The target is a DUF4760 domain-containing protein from an unclassified Micromonospora.

Target sequence: MTVVFAVRQLRSAQTANQTLVAIELLTRDRSSDEFIRAEDFVLNELAARHPPPGISVSALPVEARHHVVRLSLYYNGLGQMLAFEAVDPRLLMGTVSYRSRQAWRILEPYILAERAQRGETYLSHFEHLVHTATHNPWATAVRKFDLKHFASYPADLGMNDSVTKAKSREHEIA

Starting binder sequence: MMSPQQLFKIMYRLIQAVNEMSYYGEISEEEYERLDKLLEQLFPKLRNGDLEEVERILKEEFPDLLEEIEEEDQ

The two are predicted to dock like this:
């Protein structure tokens, strides 16, 4: 009894401490001006300015390369934390699943081209993070996490059905 | 002796530093893989509360880095 209680209390304190540090890391690094600019550039400008295929990361002009590297190293580090079981994988997936998959989709042709020079393991932990996010149901869907949502979310807003039913009822009475 | 929180932050900063050094060619692929494996082995020790062992290994492998981090935390 006493030993089991002591072990459970130690484990609880360590888990809480790891969660607090993980929240700090994810929030701080993603909130920096450098990260926000890098993410915006990669998601919204990179492919238009430097169209794939055929351009490696190293072949990009220095400004574009800086943004790509900043974002890639961030997600590669998170992929390492996932592989090392450094944090609860649900915390990572709940926070970065969508953005990491977006970034990988855009960066993939540049990364694959760069692997010809750096080797096949270049940014393999970033790929691991994205593969995990893609193939883990709890990371990808409102239905998978039973998330609450407002009923008025559909693209059509459902307004036409209400008007149609009212007209039908009016005709029937007449 | 460092707290679990301090050791976790050091190991996070090490992951970032190793990725950056590998990208700029400052370490070989062999050294990258060695350091990656070292960090993989350290996280279970941290979770198990082996704080003195984790601190000892980090001081042995990265003495200058720990010195810089200790100065920042003070």
């Amino acid at each position: 009894m006493t030993v089991v209680f002591a072990v459970r209390q130690l484990r609880s304190a360590q888990t809480a401490n790891q969660t607090l540090v993980a929240i700090e890391l994810l929030t701080r690094d993603r909130s920096s001006d450098e990260f926000i600019r890098a993410e915006d550039f990669v998601l919204n400008e990179l492919a238009a300015r430097h169209p794939p295929p055929g351009i490696s990361v190293s072949a990009l002009p220095v400004e574009a390369r800086h943004h790509v590297v900043r974002l890639s190293l961030y997600y590669n580090g998170l992929g390492q934390m996932l592989a090392f079981e450094a944090v609860d994988p649900r915390l990572l997936m709940g926070t970065v699943s969508y953005r990491s998959r977006q970034a990988w989709r855009i960066l993939e042709p540049y990364i694959l081209a760069e692997r010809a020079q750096r080797g096949e393991t270049y940014l393999s932990h970033f790929e691991h993070l994205v593969h995990t996010a893609t193939h883990n149901p709890w990371a990808t869907a409102v239905r998978k996490f039973d998330l609450k949502h407002f009923a008025s979310y559909p693209a059509d807003l459902g307004m036409n059905d209400s008007v149609t039913k009212a007209k039908s009822r009016e005709h029937e009475i007449a | 002796m460092m707290s679990p929180q301090q050791l976790f932050k050091i190991m996070y900063r090490l992951i970032q530093a190793v990725n950056e050094m590998s990208y700029y060619g400052e370490i070989s692929e062999e050294e990258y893989e060695r350091l990656d494996k070292l960090l993989e082995q350290l996280f279970p020790k941290l979770r198990n509360g082996d704080l003195e062992e984790v601190e000892r290994i980090l001081k042995e492998e990265f003495p200058d880095l720990l010195e810089e981090i200790e100065e920042e935390d003070q």

All structures and binding effects described here are computed, and none has been tested by experiment.

## Variant 1: position 40

Alanine goes in place of Glu40, a residue in the binder's second helix that rests against the target's Phe84. Put simply, the mutation is predicted to make the binder stick more tightly, and this variant becomes the incumbent, the design to beat. Ala40 keeps the contact, probably without the cost of holding a charge beside a nonpolar ring.

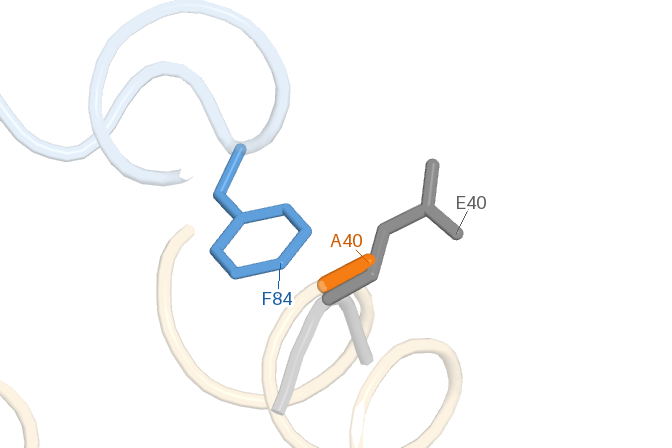
Alanine in place of Glu40 near Phe84, with the old side chain gray, the new one orange and target residues blue. Here and below, any dashes link polar atoms that lie close in one sampled model; only those that persist from model to model count as bonds in the text.

## Variant 2: position 16

Asparagine goes in place of Gln16, which grazes the target's Leu73, Tyr74 and Gly77 from the binder's first helix. This seems to hurt predicted binding, so the incumbent stays. Asn16 makes no lasting contact, perhaps because it is shorter, and asparagine is also less suited to a helix.

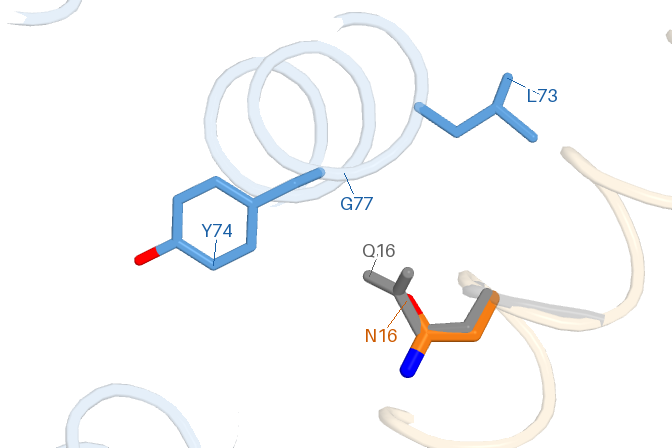
Asparagine in place of Gln16, with the target's Leu73, Tyr74 and Gly77.

## Variant 3: positions 20 and 36

The binder takes arginine in place of Glu20, which brushes the target's Leu73, and serine in place of Asp36, which hydrogen-bonds to the target's Gln80 and lies against Phe84. With this pair, predicted binding improves, and both mutations are carried forward.

Arg20 still only brushes Leu73. Ser36 keeps the hydrogen bond, although it and the binder's Leu39 ease away from Phe84. A neutral partner for Gln80 may be easier to bury, but either mutation could account for the gain.

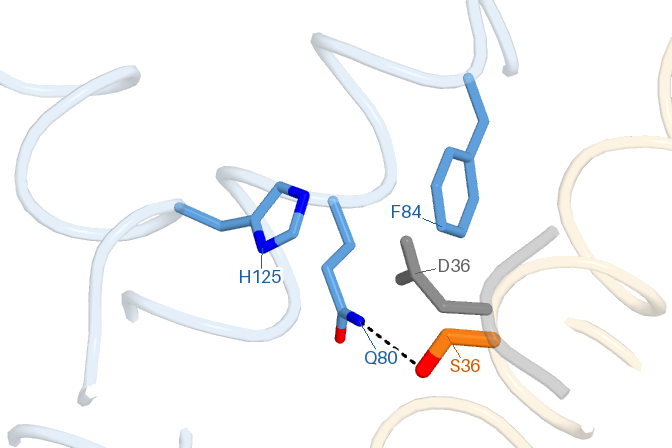
Serine in place of Asp36, with the target's Gln80, Phe84 and His125.

## Variant 4: positions 8 and 39

Next come threonine in place of Phe8 and tryptophan in place of Leu39. The binder's Phe8, in the first helix, covers the target's Gln18, Val21, Ala22, Met81, Ala86 and Val87, while Leu39 skims Phe84. If both are engineered in, the target is expected to find the binder a looser partner, so neither is kept.

Trp39 settles against Phe84, but Thr8 retains only Val21 and adds a hydrogen bond to the target's Asn17. Uncovering the largely hydrophobic patch probably outweighs the new contacts.

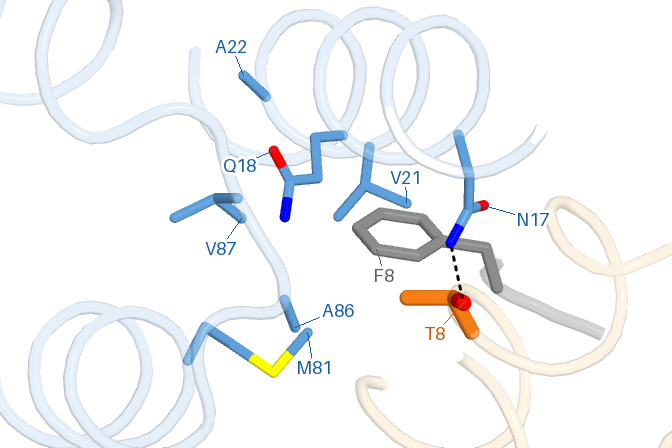
Threonine in place of Phe8, with target residues including Asn17, Val21, Met81 and Val87.

## Variant 5: positions 8 and 16

This variant has histidine in place of Phe8, the ring on that patch, and leucine in place of Gln16, which now just reaches the target's Tyr74. It should bind far less avidly than the incumbent, by prediction, and is dropped.

His8 touches only the target's Asn17, and Leu16 grazes Asp29 and Gly77. The binder's Tyr12 also loses its hydrogen bond to Asp29. Histidine may be too polar for the patch, though the leucine could share the blame.

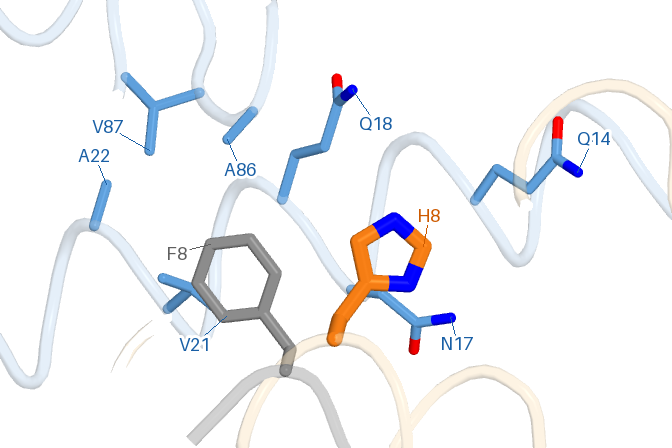
Histidine in place of Phe8, with target residues including Asn17, Gln18, Val21 and Val87.

## Variant 6: positions 13 and 23

Serine goes in place of Arg13, which sits near the like charge of the target's Arg28, and isoleucine in place of Tyr23. That tyrosine, late in the first helix, lies against the target's Val69, Leu73, Arg118 and Tyr122 and shares a backbone hydrogen bond with Arg118. Put simply, the pair makes the modeled binder stick less tightly, and the incumbent stands.

Ser13 loses touch with the target. Ile23 keeps the backbone bond but trades packing against Arg118 and Tyr122 for Ser72 and Leu123. A wholly nonpolar side chain may suit this partly polar site poorly, although losing Arg13 could also matter.

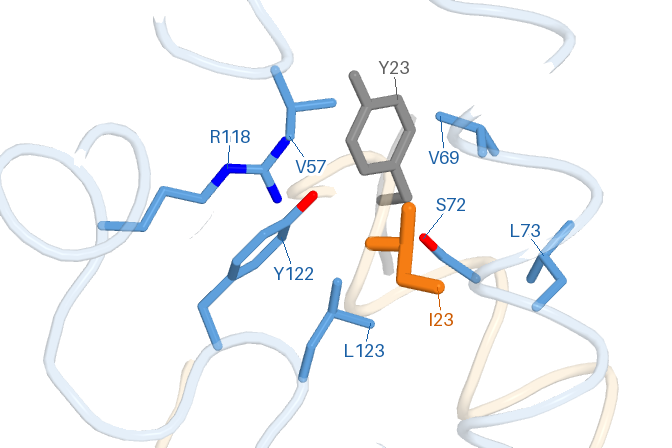
Isoleucine in place of Tyr23, with target residues including Val69, Leu73, Arg118 and Tyr122.

## Variant 7: positions 23 and 43

The mutations are alanine in place of Tyr23, at that same site, and glutamate in place of Phe43, which leans from the second helix onto the target's Phe84 and Ala86. They seem to hurt predicted binding badly and are discarded. No reliable bound arrangement emerges, so new contacts cannot be described. Removing both rings while offering a charge to a hydrophobic surface plausibly costs too much.

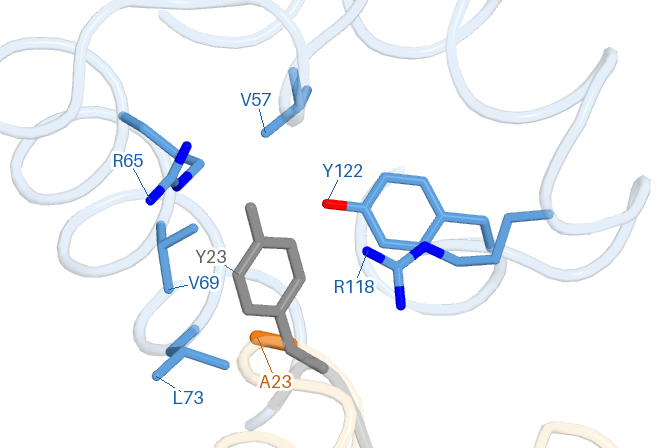
Alanine in place of Tyr23, with target residues including Val69, Leu73, Arg118 and Tyr122.

## Variant 8: positions 16 and 64

Phenylalanine goes in place of Gln16, which skims the target's Tyr74, and glutamate in place of Asp64, a fourth-helix residue with no regular target contact. With these, predicted binding holds about steady, and the incumbent remains. Phe16 sits against the target's Tyr74 and Gly77, and Glu64 stays clear. The binder's Phe8 loses the target's Met81, which may offset the added packing.

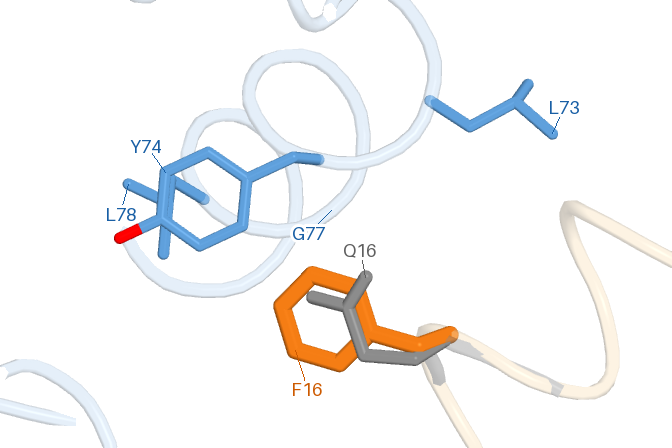
Phenylalanine in place of Gln16, with the target's Leu73, Tyr74, Gly77 and Leu78.

## Variant 9: positions 8 and 9

Here the binder has valine in place of Phe8, on the hydrophobic patch, and glutamine in place of Lys9, which lies along the target's Val21 and Leu25 and forms a salt bridge with Glu24. If these are built in, the target should find it a looser partner in the model, so both are left behind.

Val8 reaches only Val21, and the uncharged Gln9 merely brushes Glu24. The lost coverage, the lost salt bridge or both could be responsible.

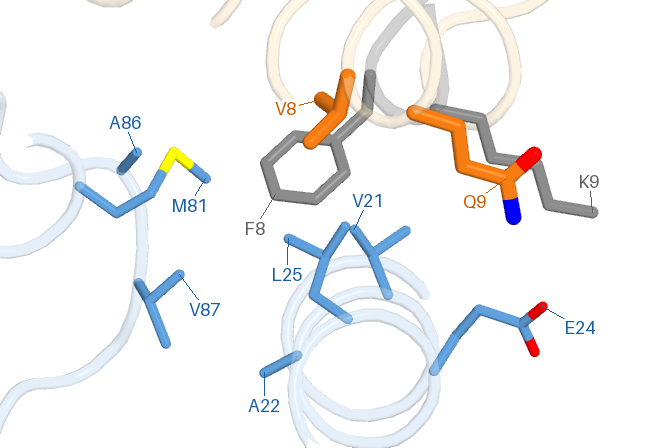
Valine in place of Phe8 and glutamine in place of Lys9, with target residues including Val21, Glu24 and Leu25.

## Variant 10: position 39

The sole mutation is lysine in place of Leu39, which only lightly contacts the target's Phe84. This binder is predicted to bind far less avidly than the incumbent and is set aside. The model cannot place it on the target with confidence. So light a contact hardly explains the loss, but the leucine may help hold the binder's helices together, where a charge would be disruptive.

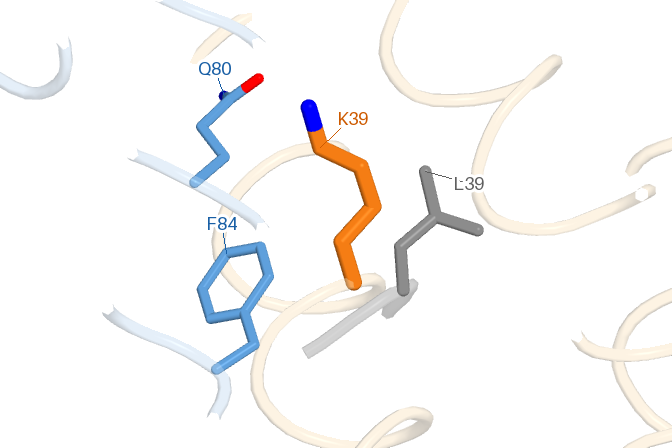
Lysine in place of Leu39, with the target's Gln80 and Phe84.

## Variant 11: positions 9 and 23

Arginine goes in place of Lys9, the partner of the target's Glu24, and glutamate in place of Tyr23, which touches the target's Val69, Leu73, Arg118 and Tyr122. Put simply, the pair is predicted to make the binder stick more tightly, and this is the new incumbent.

Arg9 preserves the lysine's contacts. Glu23 keeps the backbone bond and much of the packing, adding salt bridges to the target's Arg65 and Arg118 and a hydrogen bond to Tyr122. The binder's Tyr24 also meets the target's Val69. Matching the arginines' charge is the likeliest benefit, though the two mutations are not tested separately.

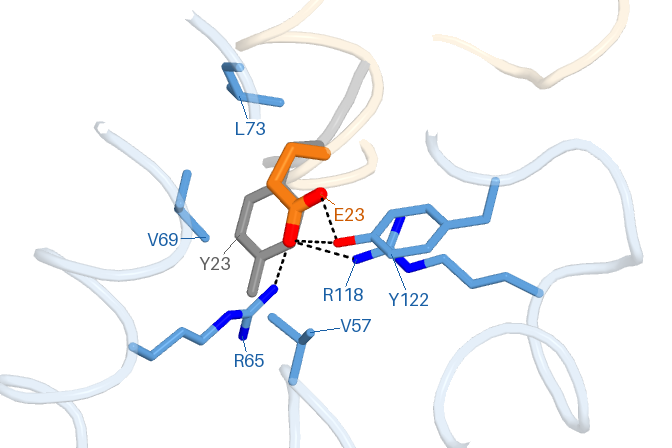
Glutamate in place of Tyr23, with target residues including Arg65, Arg118 and Tyr122.

## Variant 12: positions 8 and 22

This variant puts tyrosine in place of Phe8, now covering the target's Val21, Ala22, Leu25, Met81 and Val87, and isoleucine in place of Ser22, which grazes the target's Arg118. The changes seem not to matter for predicted binding and are not adopted.

Tyr8 covers much the same patch and hydrogen-bonds to the backbone of the target's Ala86, while Ile22 makes a backbone hydrogen bond with Arg118. The binder's Ser36 loses its bond to the target's Gln80, so gains and losses may cancel.

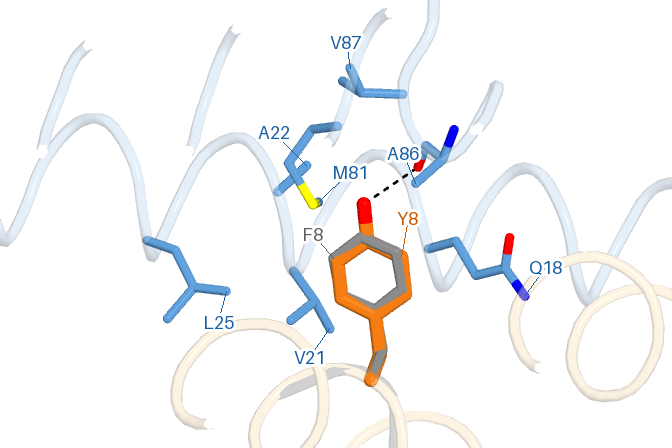
Tyrosine in place of Phe8, with target residues including Val21, Leu25, Met81 and Ala86.

## Variant 13: positions 12 and 13

Isoleucine goes in place of Tyr12, and leucine in place of Arg13. The binder's Tyr12 rests on the target's Leu25, Asp29 and Met81 and hydrogen-bonds to Asp29; Arg13, though near Arg28, forms a salt bridge with Asp29 in the incumbent. With both mutations, predicted binding weakens sharply, and neither is kept.

Ile12 holds Leu25 and Met81, but Leu13 makes no lasting contact. The binder shifts on the target, and its Phe8 loses much of its patch. Stripping these polar partners from Asp29 probably removes an anchor.

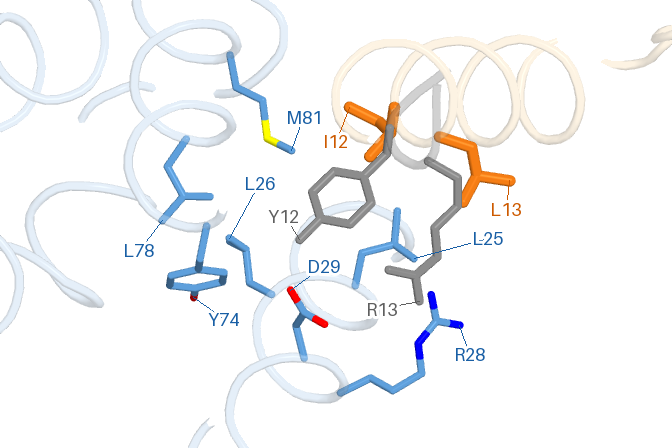
Isoleucine in place of Tyr12 and leucine in place of Arg13, with target residues including Leu25, Arg28, Asp29 and Met81.

## Variant 14: position 33

Glutamine goes in place of Glu33, a second-helix residue with no regular target contact. If this is engineered in, the target is expected to find the binder an essentially unchanged partner, so the incumbent stays. Gln33 also keeps clear of the target, which probably explains why the charge matters little.

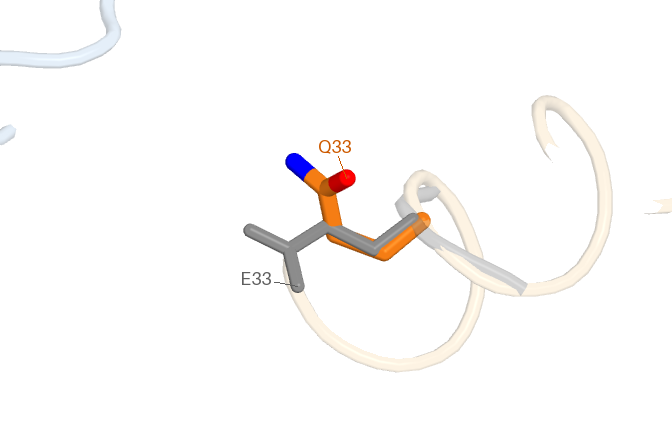
Glutamine in place of Glu33, with no target residue near enough to be drawn.

## Variant 15: positions 8 and 67

Tyrosine in place of Phe8, on the hydrophobic patch, now comes with alanine in place of Glu67, which lies off the interface in the fourth helix. The variant is predicted to bind about as avidly as the incumbent and does not replace it. Tyr8 again bonds to the backbone of the target's Ala86, and Ala67 stays clear. The binder's Arg13 loses its salt bridge to the target's Asp29, perhaps offsetting the new bond.

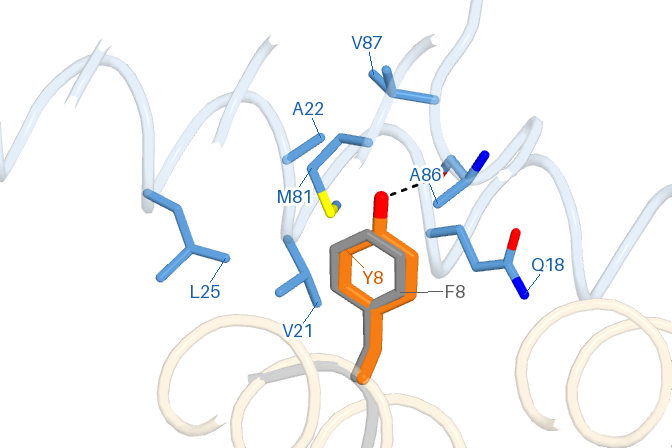
Tyrosine in place of Phe8, with target residues including Gln18, Val21, Met81 and Ala86.

## Variant 16: positions 8 and 18

Tyrosine in place of Phe8, at the same patch, is paired with serine in place of Val18, a first-helix residue that makes no steady contact. Put simply, the modeled binder sticks much as before, and the incumbent is retained. Ser18 stays off the target. Tyr8 bonds to the target's Ala86 backbone while the binder's Arg13 again lets go of Asp29, suggesting a similar trade.

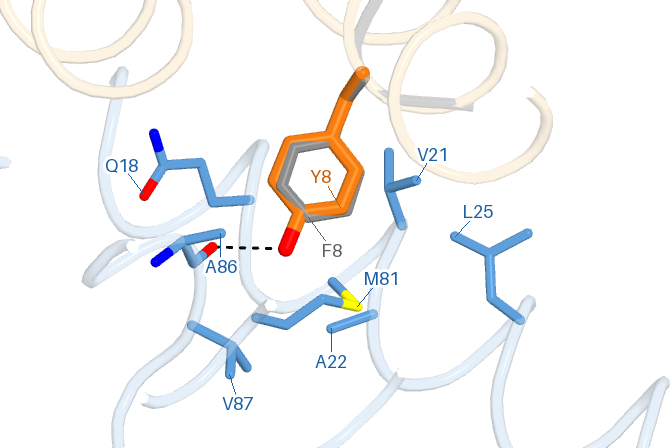
Tyrosine in place of Phe8, with target residues including Val21, Leu25, Ala86 and Val87.

## Variant 17: positions 23 and 32

Aspartate goes in place of Glu23, which bridges the target's Arg65 and Arg118 and bonds to Tyr122. Arginine goes in place of Tyr32, a second-helix residue that hydrogen-bonds to the target's Gln80. The pair seems to hurt predicted binding and is dropped.

Asp23 keeps Arg118 but loses Arg65 and Tyr122, and Arg32 only brushes Gln80. Aspartate is probably too short to span the site, though the lost bond to Gln80 may contribute.

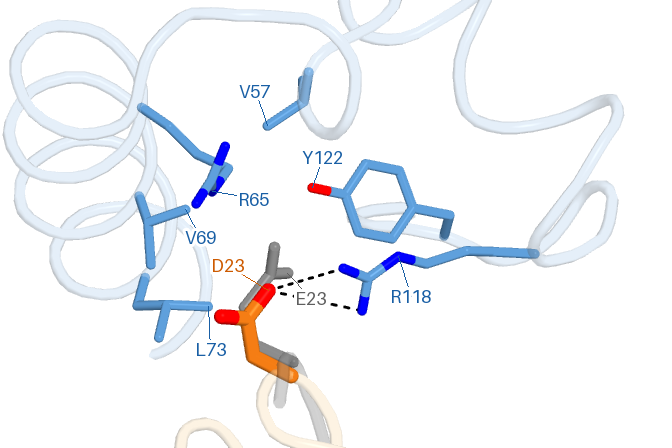
Aspartate in place of Glu23, with target residues including Arg65, Arg118 and Tyr122.

## Variant 18: position 8

Tyrosine goes in place of Phe8 alone, where the old ring covers the target's Val21, Ala22, Leu25, Met81 and Val87. With it, predicted binding holds about steady, and the incumbent stays. Tyr8 here touches only the target's Gln18 and Val21, without the bond to Ala86. These sparser contacts do not explain the even result, but tyrosine appears tolerated and offers no clear advantage.

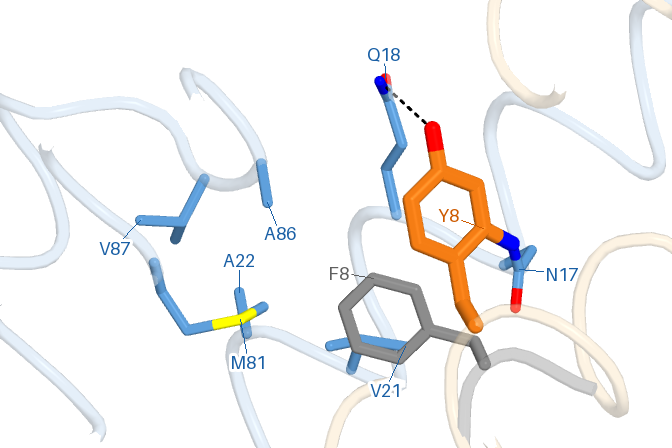
Tyrosine in place of Phe8, with target residues including Gln18, Val21 and Ala86.

## The resulting design

The best design overall is variant 11, predicted to bind far better than the starting binder. It carries arginine in place of Lys9, arginine in place of Glu20, glutamate in place of Tyr23, serine in place of Asp36 and alanine in place of Glu40, and its interface is modeled with confidence.

Final binder sequence: MMSPQQLFRIMYRLIQAVNRMSEYGEISEEEYERLSKLLAQLFPKLRNGDLEEVERILKEEFPDLLEEIEEEDQ

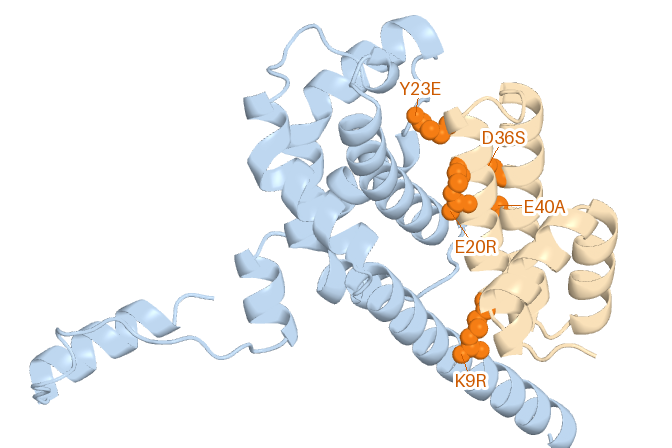
The final complex, with the target pale blue, the binder pale orange and side chains that differ from the start as orange spheres.

## What the target wants

Along the binder's first helix, the predictions favor phenylalanine or tyrosine at position 8, over the target's patch around Val21 and Met81, and a positive side chain at 9 for Glu24. They favor keeping Tyr12 and Arg13 as partners for the target's Asp29, and glutamate at 23, long enough to reach both Arg65 and Arg118. The binder's Ile15 and Asn19, never varied, add packing and hydrogen bonds around the target's Gln80.

On the second helix, the favored design offers the target's Gln80 neutral hydrogen-bond partners at 32 and 36. It meets Phe84 with alanine at 40 and phenylalanine at 43, and keeps leucine at 39.

The predictions argue against lysine at 39 and asparagine at 16. Less directly, because the mutations came in pairs, they disfavor smaller residues at 8, nonpolar replacements at 12 and 13, shorter side chains at 23 and a negative charge at 43. The changes tried away from the interface bring no predicted gain.